# Reshaping a minibinder for Elongin-B

A phenylalanine juts from a β-strand of Elongin-B, offering a binder both an aromatic ring to cover and a stretch of backbone to pair with. Around it lie proline-bearing loops, a second phenylalanine and several charged side chains.

The target sequence: MDVFLMIRRHKTTIFTDAKESSTVFELKRIVEGILKRPPDEQRLYKDDQLLDDGKTLGECGFTSRTAGPQAPAMVGLAFRADDAFEALQIEPFCSTRRLPDVTKNPQDPGSSASEQAVQ

The starting 70-residue minibinder: HLSPREQRLYNILYRALMREVRRVLRNYSERIIRAVERELKIFLRRAAKRGVVISADDFEQLFIDVLRNQ

The predicted pose of the binder on its target:
Amino acid sequence: MDVFLMIRRHKTTIFTDAKESSTVFELKRIVEGILKRPPDEQRLYKDDQLLDDGKTLGECGFTSRTAGPQAPAMVGLAFRADDAFEALQIEPFCSTRRLPDVTKNPQDPGSSASEQAVQ
Amino acid sequence: HLSPREQRLYNILYRALMREVRRVLRNYSERIIRAVERELKIFLRRAAKRGVVISADDFEQLFIDVLRNQ
């Protein structure tokens, strides 16, 4: 059975599918091919629970019902830097606090303020 | 043209990211929300074909680019 995953770290999201029978270690190999970090420098999480390399995705709770194509399951990712793993940190898809000031005019966002942004 | 798998990935991404678009732009006119939606659809068709890594910076830049052109 296929499961659909969002593997997320900081500002990066990987969308991938995998077999429910695949292991966590095999998922780390997929990440390695994309982000160029070996499995021993990766930690994968379901919610706040660290996942064991030898467990299958199904054993971790990723099933075709909970990780179907309509709603992929999130897998958290942390990398090891030097001697220690970083804390699990995932940025939202949209960082609204970084939008330009011209976009922060809720009364009339597209009218007068935008046209005066040149000044 | 998207394959059935690419179409499923596109639909997943679209639902997730349009929810964020409407949350971020809840105080903006529907015209502006639809302008962002149009650009998002283009972005996601490319992402679905690549099978792919999405950067939050790229998504944020899409908002910035659309809003500057309004």

The binder's first helix crosses that ring, the target's Phe15, while a short binder strand runs beside target residues 11 to 15. The third helix faces the target from Phe93 to Thr103. Each variant is made from, and compared with, the best design so far, called the reference. All structures and binding effects come from a computer model, not from measurement.

## I64V

Ile64, in the binder's third helix, rests on the target's Pro100. What happens when I64V trims it by one carbon?

Predicted affinity stays about level, and the starting design remains the reference. Val64 only grazes the target's Arg98, Leu99 and Pro100, which suggests that a snug fit here contributes little.

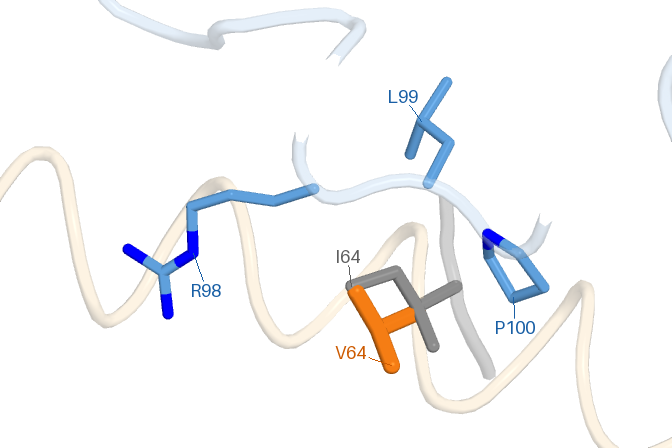
I64V beside the target's Arg98, Leu99 and Pro100, with the old side chain gray, the new one orange and target residues blue. Throughout, dashed lines are the polar contacts of just the one model drawn; the text counts only contacts that most of the models share.

## I12V and A16V

In the binder's first helix, Ile12 lies against the target's Pro69 and Pro72, while Ala16 makes no lasting contact. How does valine fare at both positions?

The variant outperforms the reference by a wide margin in silico and replaces it. Val12 keeps both prolines and adds the target's Phe4, and Val16 reaches its Phe15 and Pro72. Redistributing hydrophobic bulk probably fits the helix better to this patch, though neither substitution is tested alone.

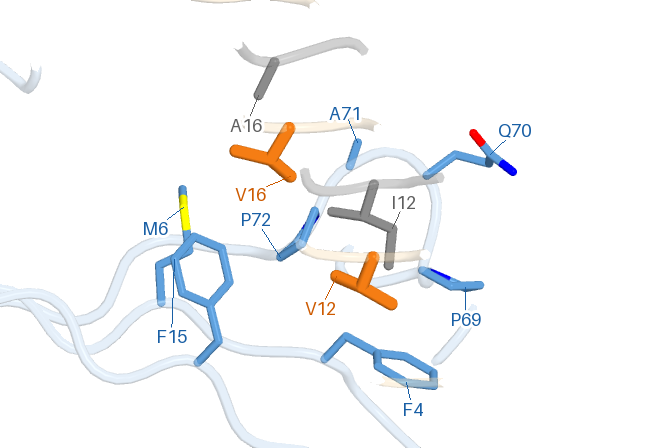
I12V and A16V with the target's Phe4, Phe15, Pro69 and Pro72.

## R15N

The binder's Arg15, also in the first helix, leans on the target's Gln70. Does a short, neutral asparagine make a difference?

By the model, binding is about as likely as before, so the reference stands. Asn15 hydrogen-bonds to the same glutamine, and arginine's length and charge appear dispensable.

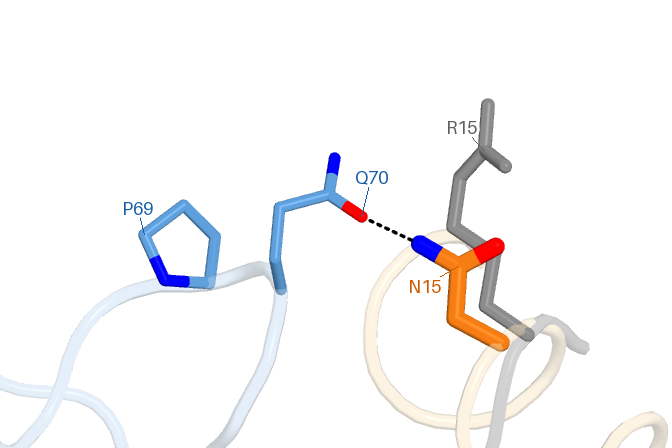
R15N next to the target's Pro69 and Gln70.

## R5K, D57A and L67K

The binder's Arg5, in the first helix, forms a salt bridge with the target's Asp17. In the third helix, Asp57 pairs with the target's Lys11 and Arg98, and Leu67 touches its Pro100. What follows from lysine at 5 and 67 and alanine at 57?

Predicted affinity falls steeply, and the variant is dropped. The model cannot place this binder reliably, so its contacts are unknown. Losing the aspartate's salt bridges or putting charge on a nonpolar patch could be costly, but the three effects cannot be separated.

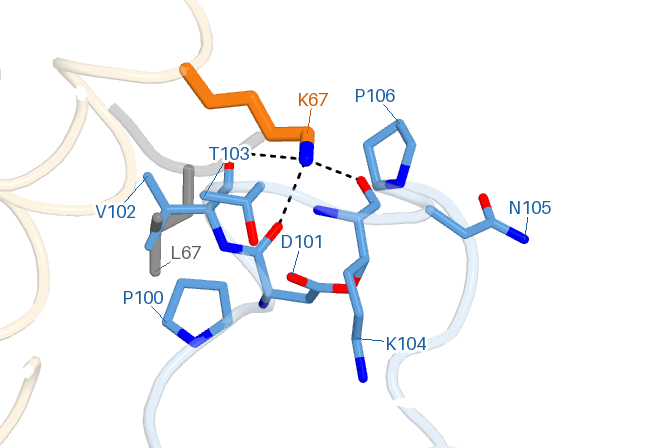
L67K with the target segment from Pro100 to Pro106.

## E20L and V24W

Farther along the binder's first helix, Glu20 meets the target's Phe93 and Val24 its Cys94. How do leucine and a bulky tryptophan compare?

This is a poorer predicted binder and is not kept. Both contacts survive, with Leu20 adding the target's Val118 and Trp24 its Leu99. The contacts do not explain the decline: touching more of the target is no guarantee of a better prediction.

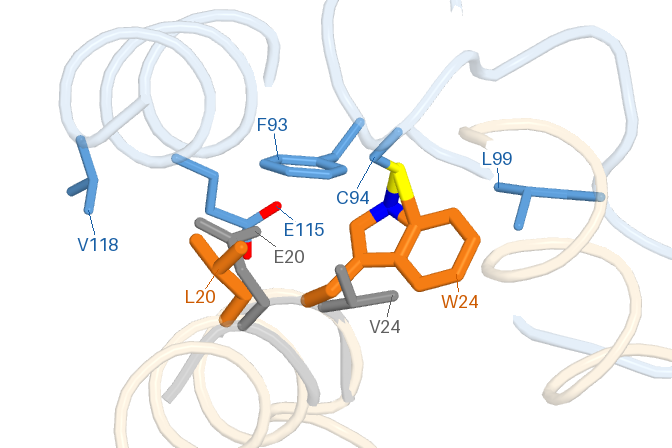
V24W and E20L near the target's Phe93, Cys94, Leu99 and Val118, with the old binder laid onto the new pose.

## I54Q, R68D and Q70T

Ile54, in the binder's strand, makes a backbone hydrogen bond with the target's Thr13 and covers part of Phe15. The binder's own Arg68 and Gln70, at its C-terminal end, have no regular partners. What do glutamine, aspartate and threonine do in these three places?

The variant underperforms in silico and is set aside. The pose shifts, Gln54 bonds to the target's Thr12 instead, and the binder's Val52 loses both its backbone bond and its packing with Phe15. A polar residue at 54 plausibly unsettles the strand pairing, although the other substitutions may contribute.

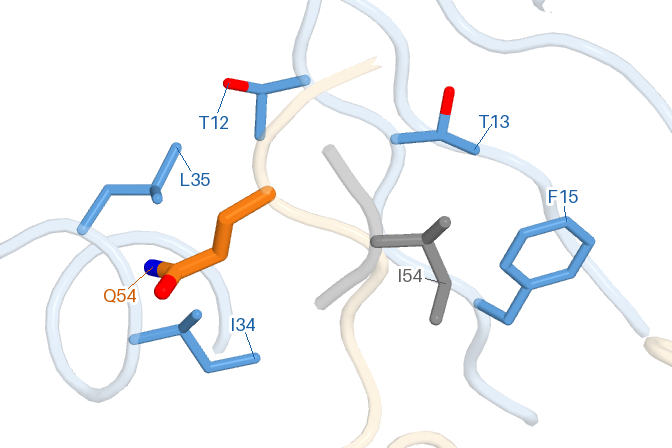
I54Q among the target's Thr12, Thr13, Phe15 and Ile34.

## V53Q and A56I

Val53, in the binder's strand, skims target residues 12 to 14 and Ile34. Ala56, in the third helix, bonds to the backbone of the target's Lys11 and sits against that residue and Phe93. What comes of enlarging both?

The model finds binding less likely, leaving the reference in place. Gln53 contacts the target's Thr12 and Ile34, while Ile56 keeps alanine's contacts and adds the target's Glu91. The binder also moves, perhaps displaced by the extra bulk.

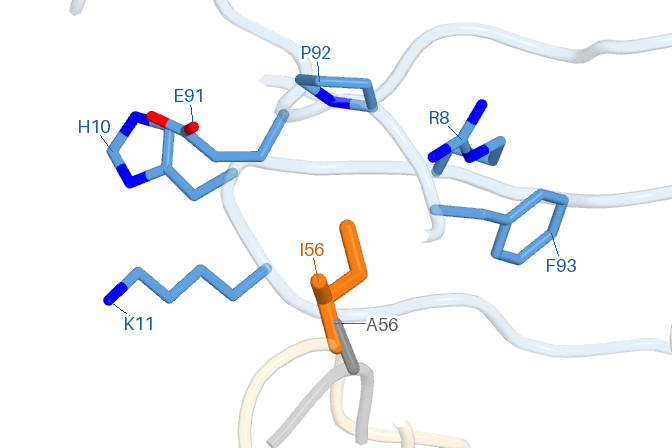
A56I with the target's Lys11, Glu91 and Phe93.

## V16I and I32Q

The binder's Val16 nestles against the target's Phe15 and Pro72, whereas Ile32, in the second helix, has no consistent contact. How does the model respond to isoleucine at 16 and glutamine at 32?

Predicted affinity falls, and neither is retained. Ile16 additionally reaches the target's Met6, and Gln32 brushes its Asp108. Valine may already be the size that suits position 16, but a polar residue at 32 could also disturb the binder's own fold.

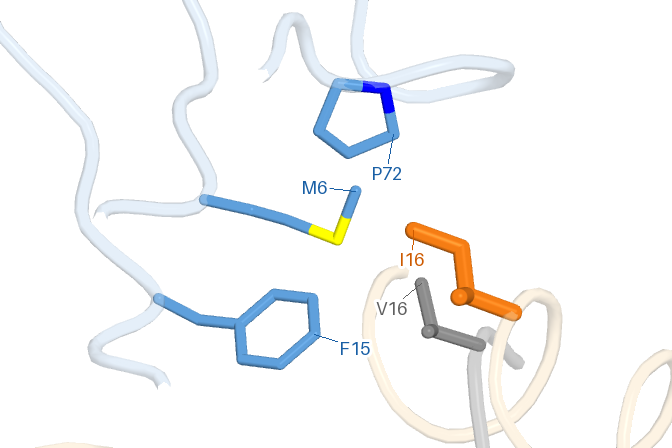
V16I facing the target's Met6, Phe15 and Pro72.

## R68Q

Arg68, late in the binder's third helix, holds on to nothing in the target. Does exchanging it for uncharged glutamine matter?

The two designs are about even in silico, so arginine stays. Gln68 makes only glancing contact with the target's Pro100, consistent with a peripheral position.

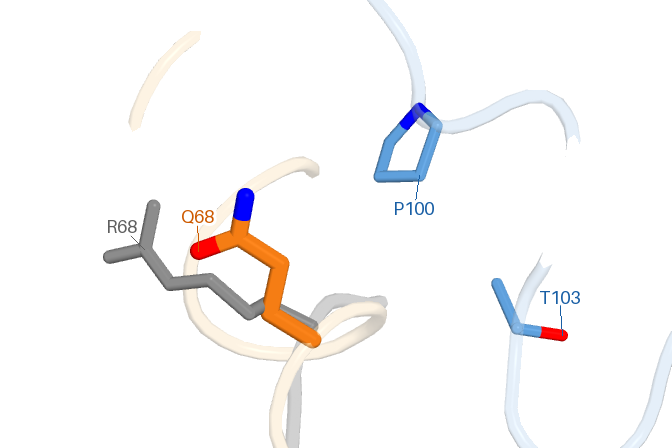
R68Q near the target's Pro100 and Thr103.

## R5E and R68T

The binder's Arg5 pairs with the target's Asp17, while its Arg68 remains unpartnered. What if the first reverses its charge and the second becomes threonine?

The result is less likely to bind, by the model, and is discarded. Glu5 loses touch with the target, although the binder's Arg8 now bridges to Asp17. Thr68 just reaches the target's Pro100. Since position 68 tolerates glutamine, an acid facing an acid at position 5 is the likelier cause.

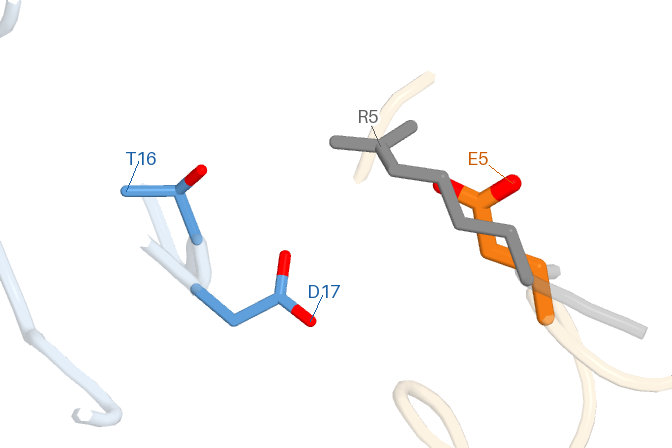
R5E opposite the target's Thr16 and Asp17.

## L13M

Leu13, in the binder's first helix, lies on the target's Phe15. How does an unbranched methionine do there?

Predicted affinity rises sharply, making this variant the reference. Met13 touches the same ring, and the binder's nearby Val16 gains the target's Met6 and Phe93. Methionine's flexibility may let it mould to the ring and help the helix settle. As the only substitution, it accounts for the gain.

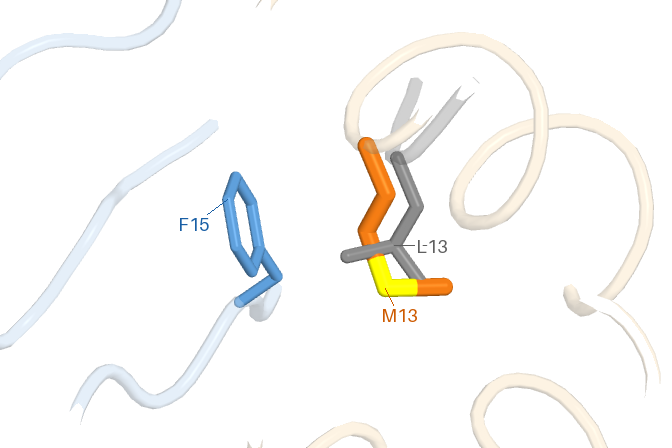
L13M against the target's Phe15.

## V53I, A56I and I64V

The binder's Val53 lightly contacts the target's strand and Ile34, Ala56 adjoins its Lys11 and Phe93, and Ile64 meets its Pro100. What is the effect of enlarging the first two and shrinking the third?

The combination underperforms in silico and goes no further. Ile53 contacts the target's Thr12, Ile56 again adds its Glu91, and Val64 retains Pro100. Both variants carrying A56I decline, and I64V alone was neutral earlier, so position 56 may need a small residue. However, both also alter position 53.

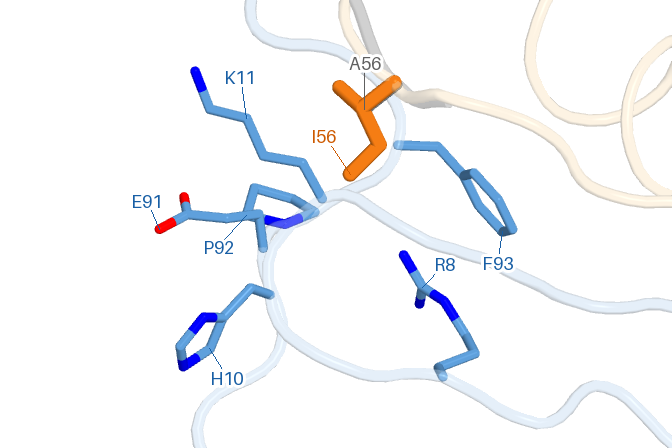
A56I beside the target's Lys11, Glu91, Pro92 and Phe93.

## Y28R and F63Q

Tyr28, in a binder loop, grazes target residues 108 to 110, and Phe63, in the third helix, presses on the target's Cys94 and Leu99. What happens when arginine and glutamine replace these rings?

Little changes in predicted affinity, and the reference holds. Arg28 hydrogen-bonds to the backbone of the target's Pro100, while Gln63 keeps only faint contacts. The binder's Val24 picks up the target's Thr96 and Leu99, so gains may offset losses.

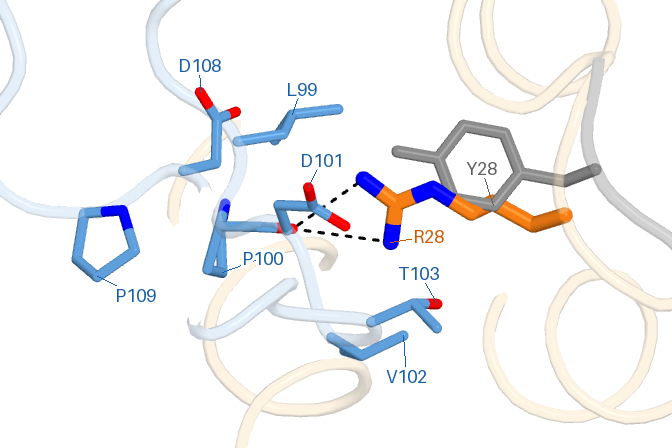
Y28R with the target's Leu99, Pro100, Asp108 and Pro109.

## S55N

Ser55, in the binder's strand, scarcely reaches the target's Lys11. Does asparagine behave differently?

It makes an equivalent predicted binder and is not adopted. Asn55 has the same marginal contact, so this side chain probably does little at the interface.

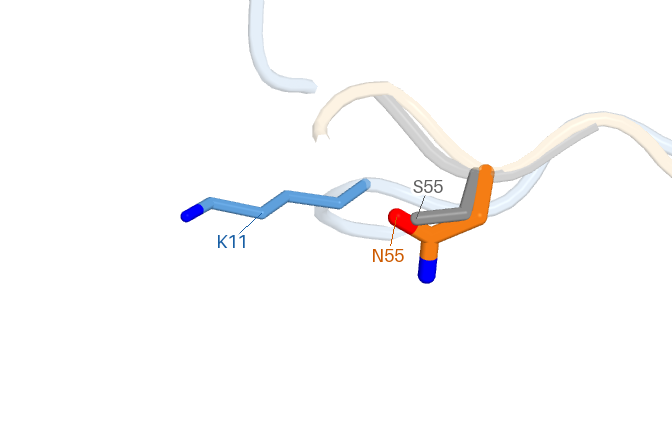
S55N alongside the target's Lys11.

## L17M and Y28N

Leu17, in the binder's first helix, abuts the target's Phe93, and Tyr28 skims the target's tail. How do methionine and asparagine fare in their places?

The variant roughly ties the reference in silico, and the reference is retained. Met17 spans the target's Phe15 and Phe93, Asn28 brushes its Asn105, and the binder's Glu60 no longer rests on its Arg98. Extra contact with Phe15 does not seem sufficient for a gain.

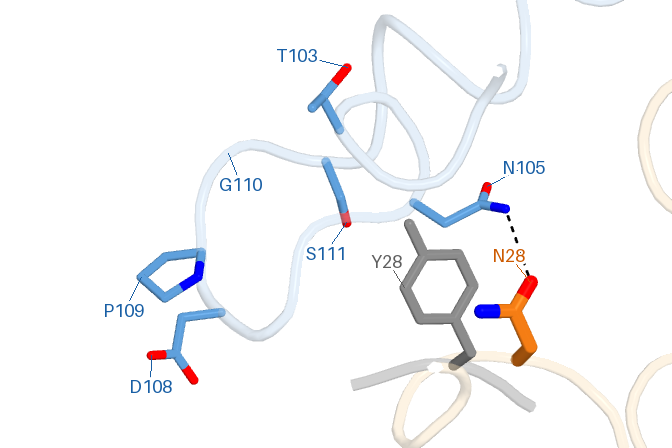
Y28N near the target's Asn105, Asp108, Pro109 and Gly110.

## R15N with Met13 in place

In the current reference, the binder's Arg15 hydrogen-bonds to the backbone of the target's Pro69 and touches its Gln70. What does asparagine do in this setting?

Predicted affinity is again essentially unchanged, as is the reference. Asn15 preserves both interactions, suggesting that either polar side chain can serve this loop.

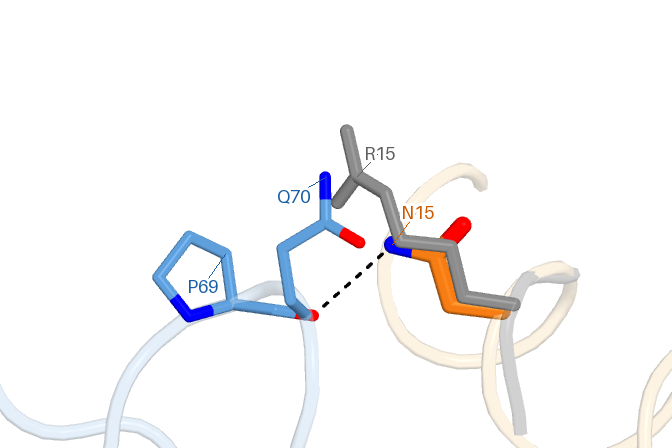
R15N at the target's Pro69 and Gln70.

## R15N, V52A and F63I

The binder's Arg15 engages the target's Pro69 and Gln70, loop residue Val52 meets the target's Phe15 through packing and a backbone bond, and Phe63 covers its Cys94 and Leu99. What if all three get smaller?

This variant is a better predicted binder and becomes the reference. Asn15 and Ala52 keep their predecessors' contacts, while Ile63 holds only Cys94. Elsewhere, the binder's Arg5, Val24 and Val53 gain contacts with the target's Thr16, Thr96 and Ile14, respectively, though its Leu9 leaves the target's Phe4. Smaller side chains may allow closer seating. R15N alone is neutral, which points to V52A, F63I or the combination.

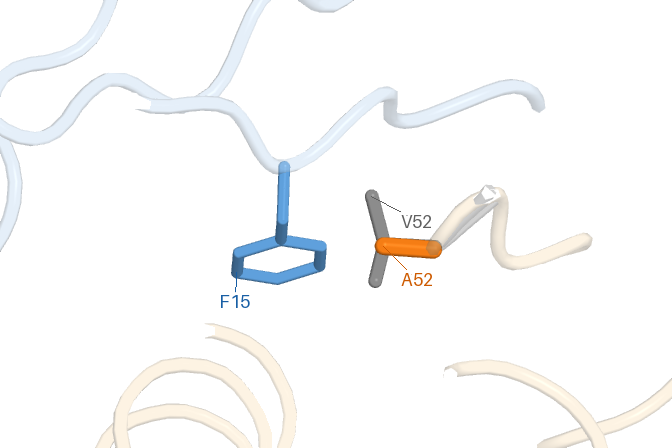
V52A next to the target's Phe15.

## What Elongin-B wants from a binder

That last variant is the best overall, carrying I12V, L13M, R15N, A16V, V52A and F63I. It far outperforms the start in silico, with a confidently modelled interface.

Its sequence: HLSPREQRLYNVMYNVLMREVRRVLRNYSERIIRAVERELKIFLRRAAKRGAVISADDFEQLIIDVLRNQ

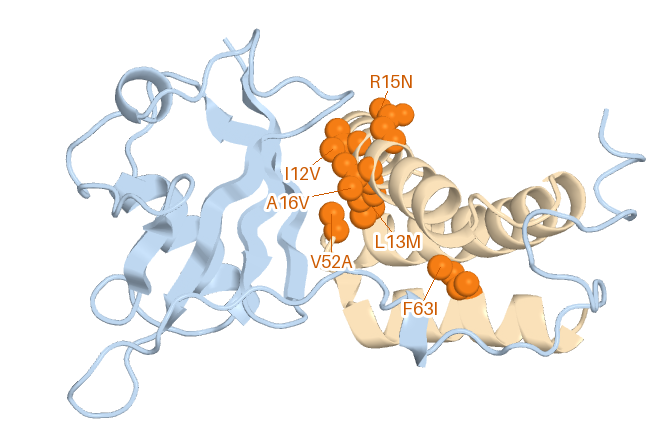
The whole final complex, with the target pale blue, the binder pale orange and side chains that differ from the start as orange spheres.

The predictions favor well-fitted hydrophobic side chains around the target's Phe15 and Pro72: methionine at binder position 13, and valines, tested as a pair, at 12 and 16. They also favor backbone pairing from binder positions 52, 54 and 56 to the target's Phe15, Thr13 and Lys11, with isoleucine at 54 and alanines at 52 and 56.

In the best design, the binder's Leu17 and Phe59 cover the target's Phe93, while Arg5, Asp57 and Glu60 complement the target's Asp17, Lys11 and Arg98. Binder positions 15, 28, 55, 63, 64 and 68 appear more tolerant.

The warnings come from combined substitutions and are less certain. The predictions favor avoiding an acid at binder position 5, a polar residue at 54, added bulk at 24, 53 and 56, anything larger than valine at 16, and the joint loss of Arg5, Asp57 and Leu67.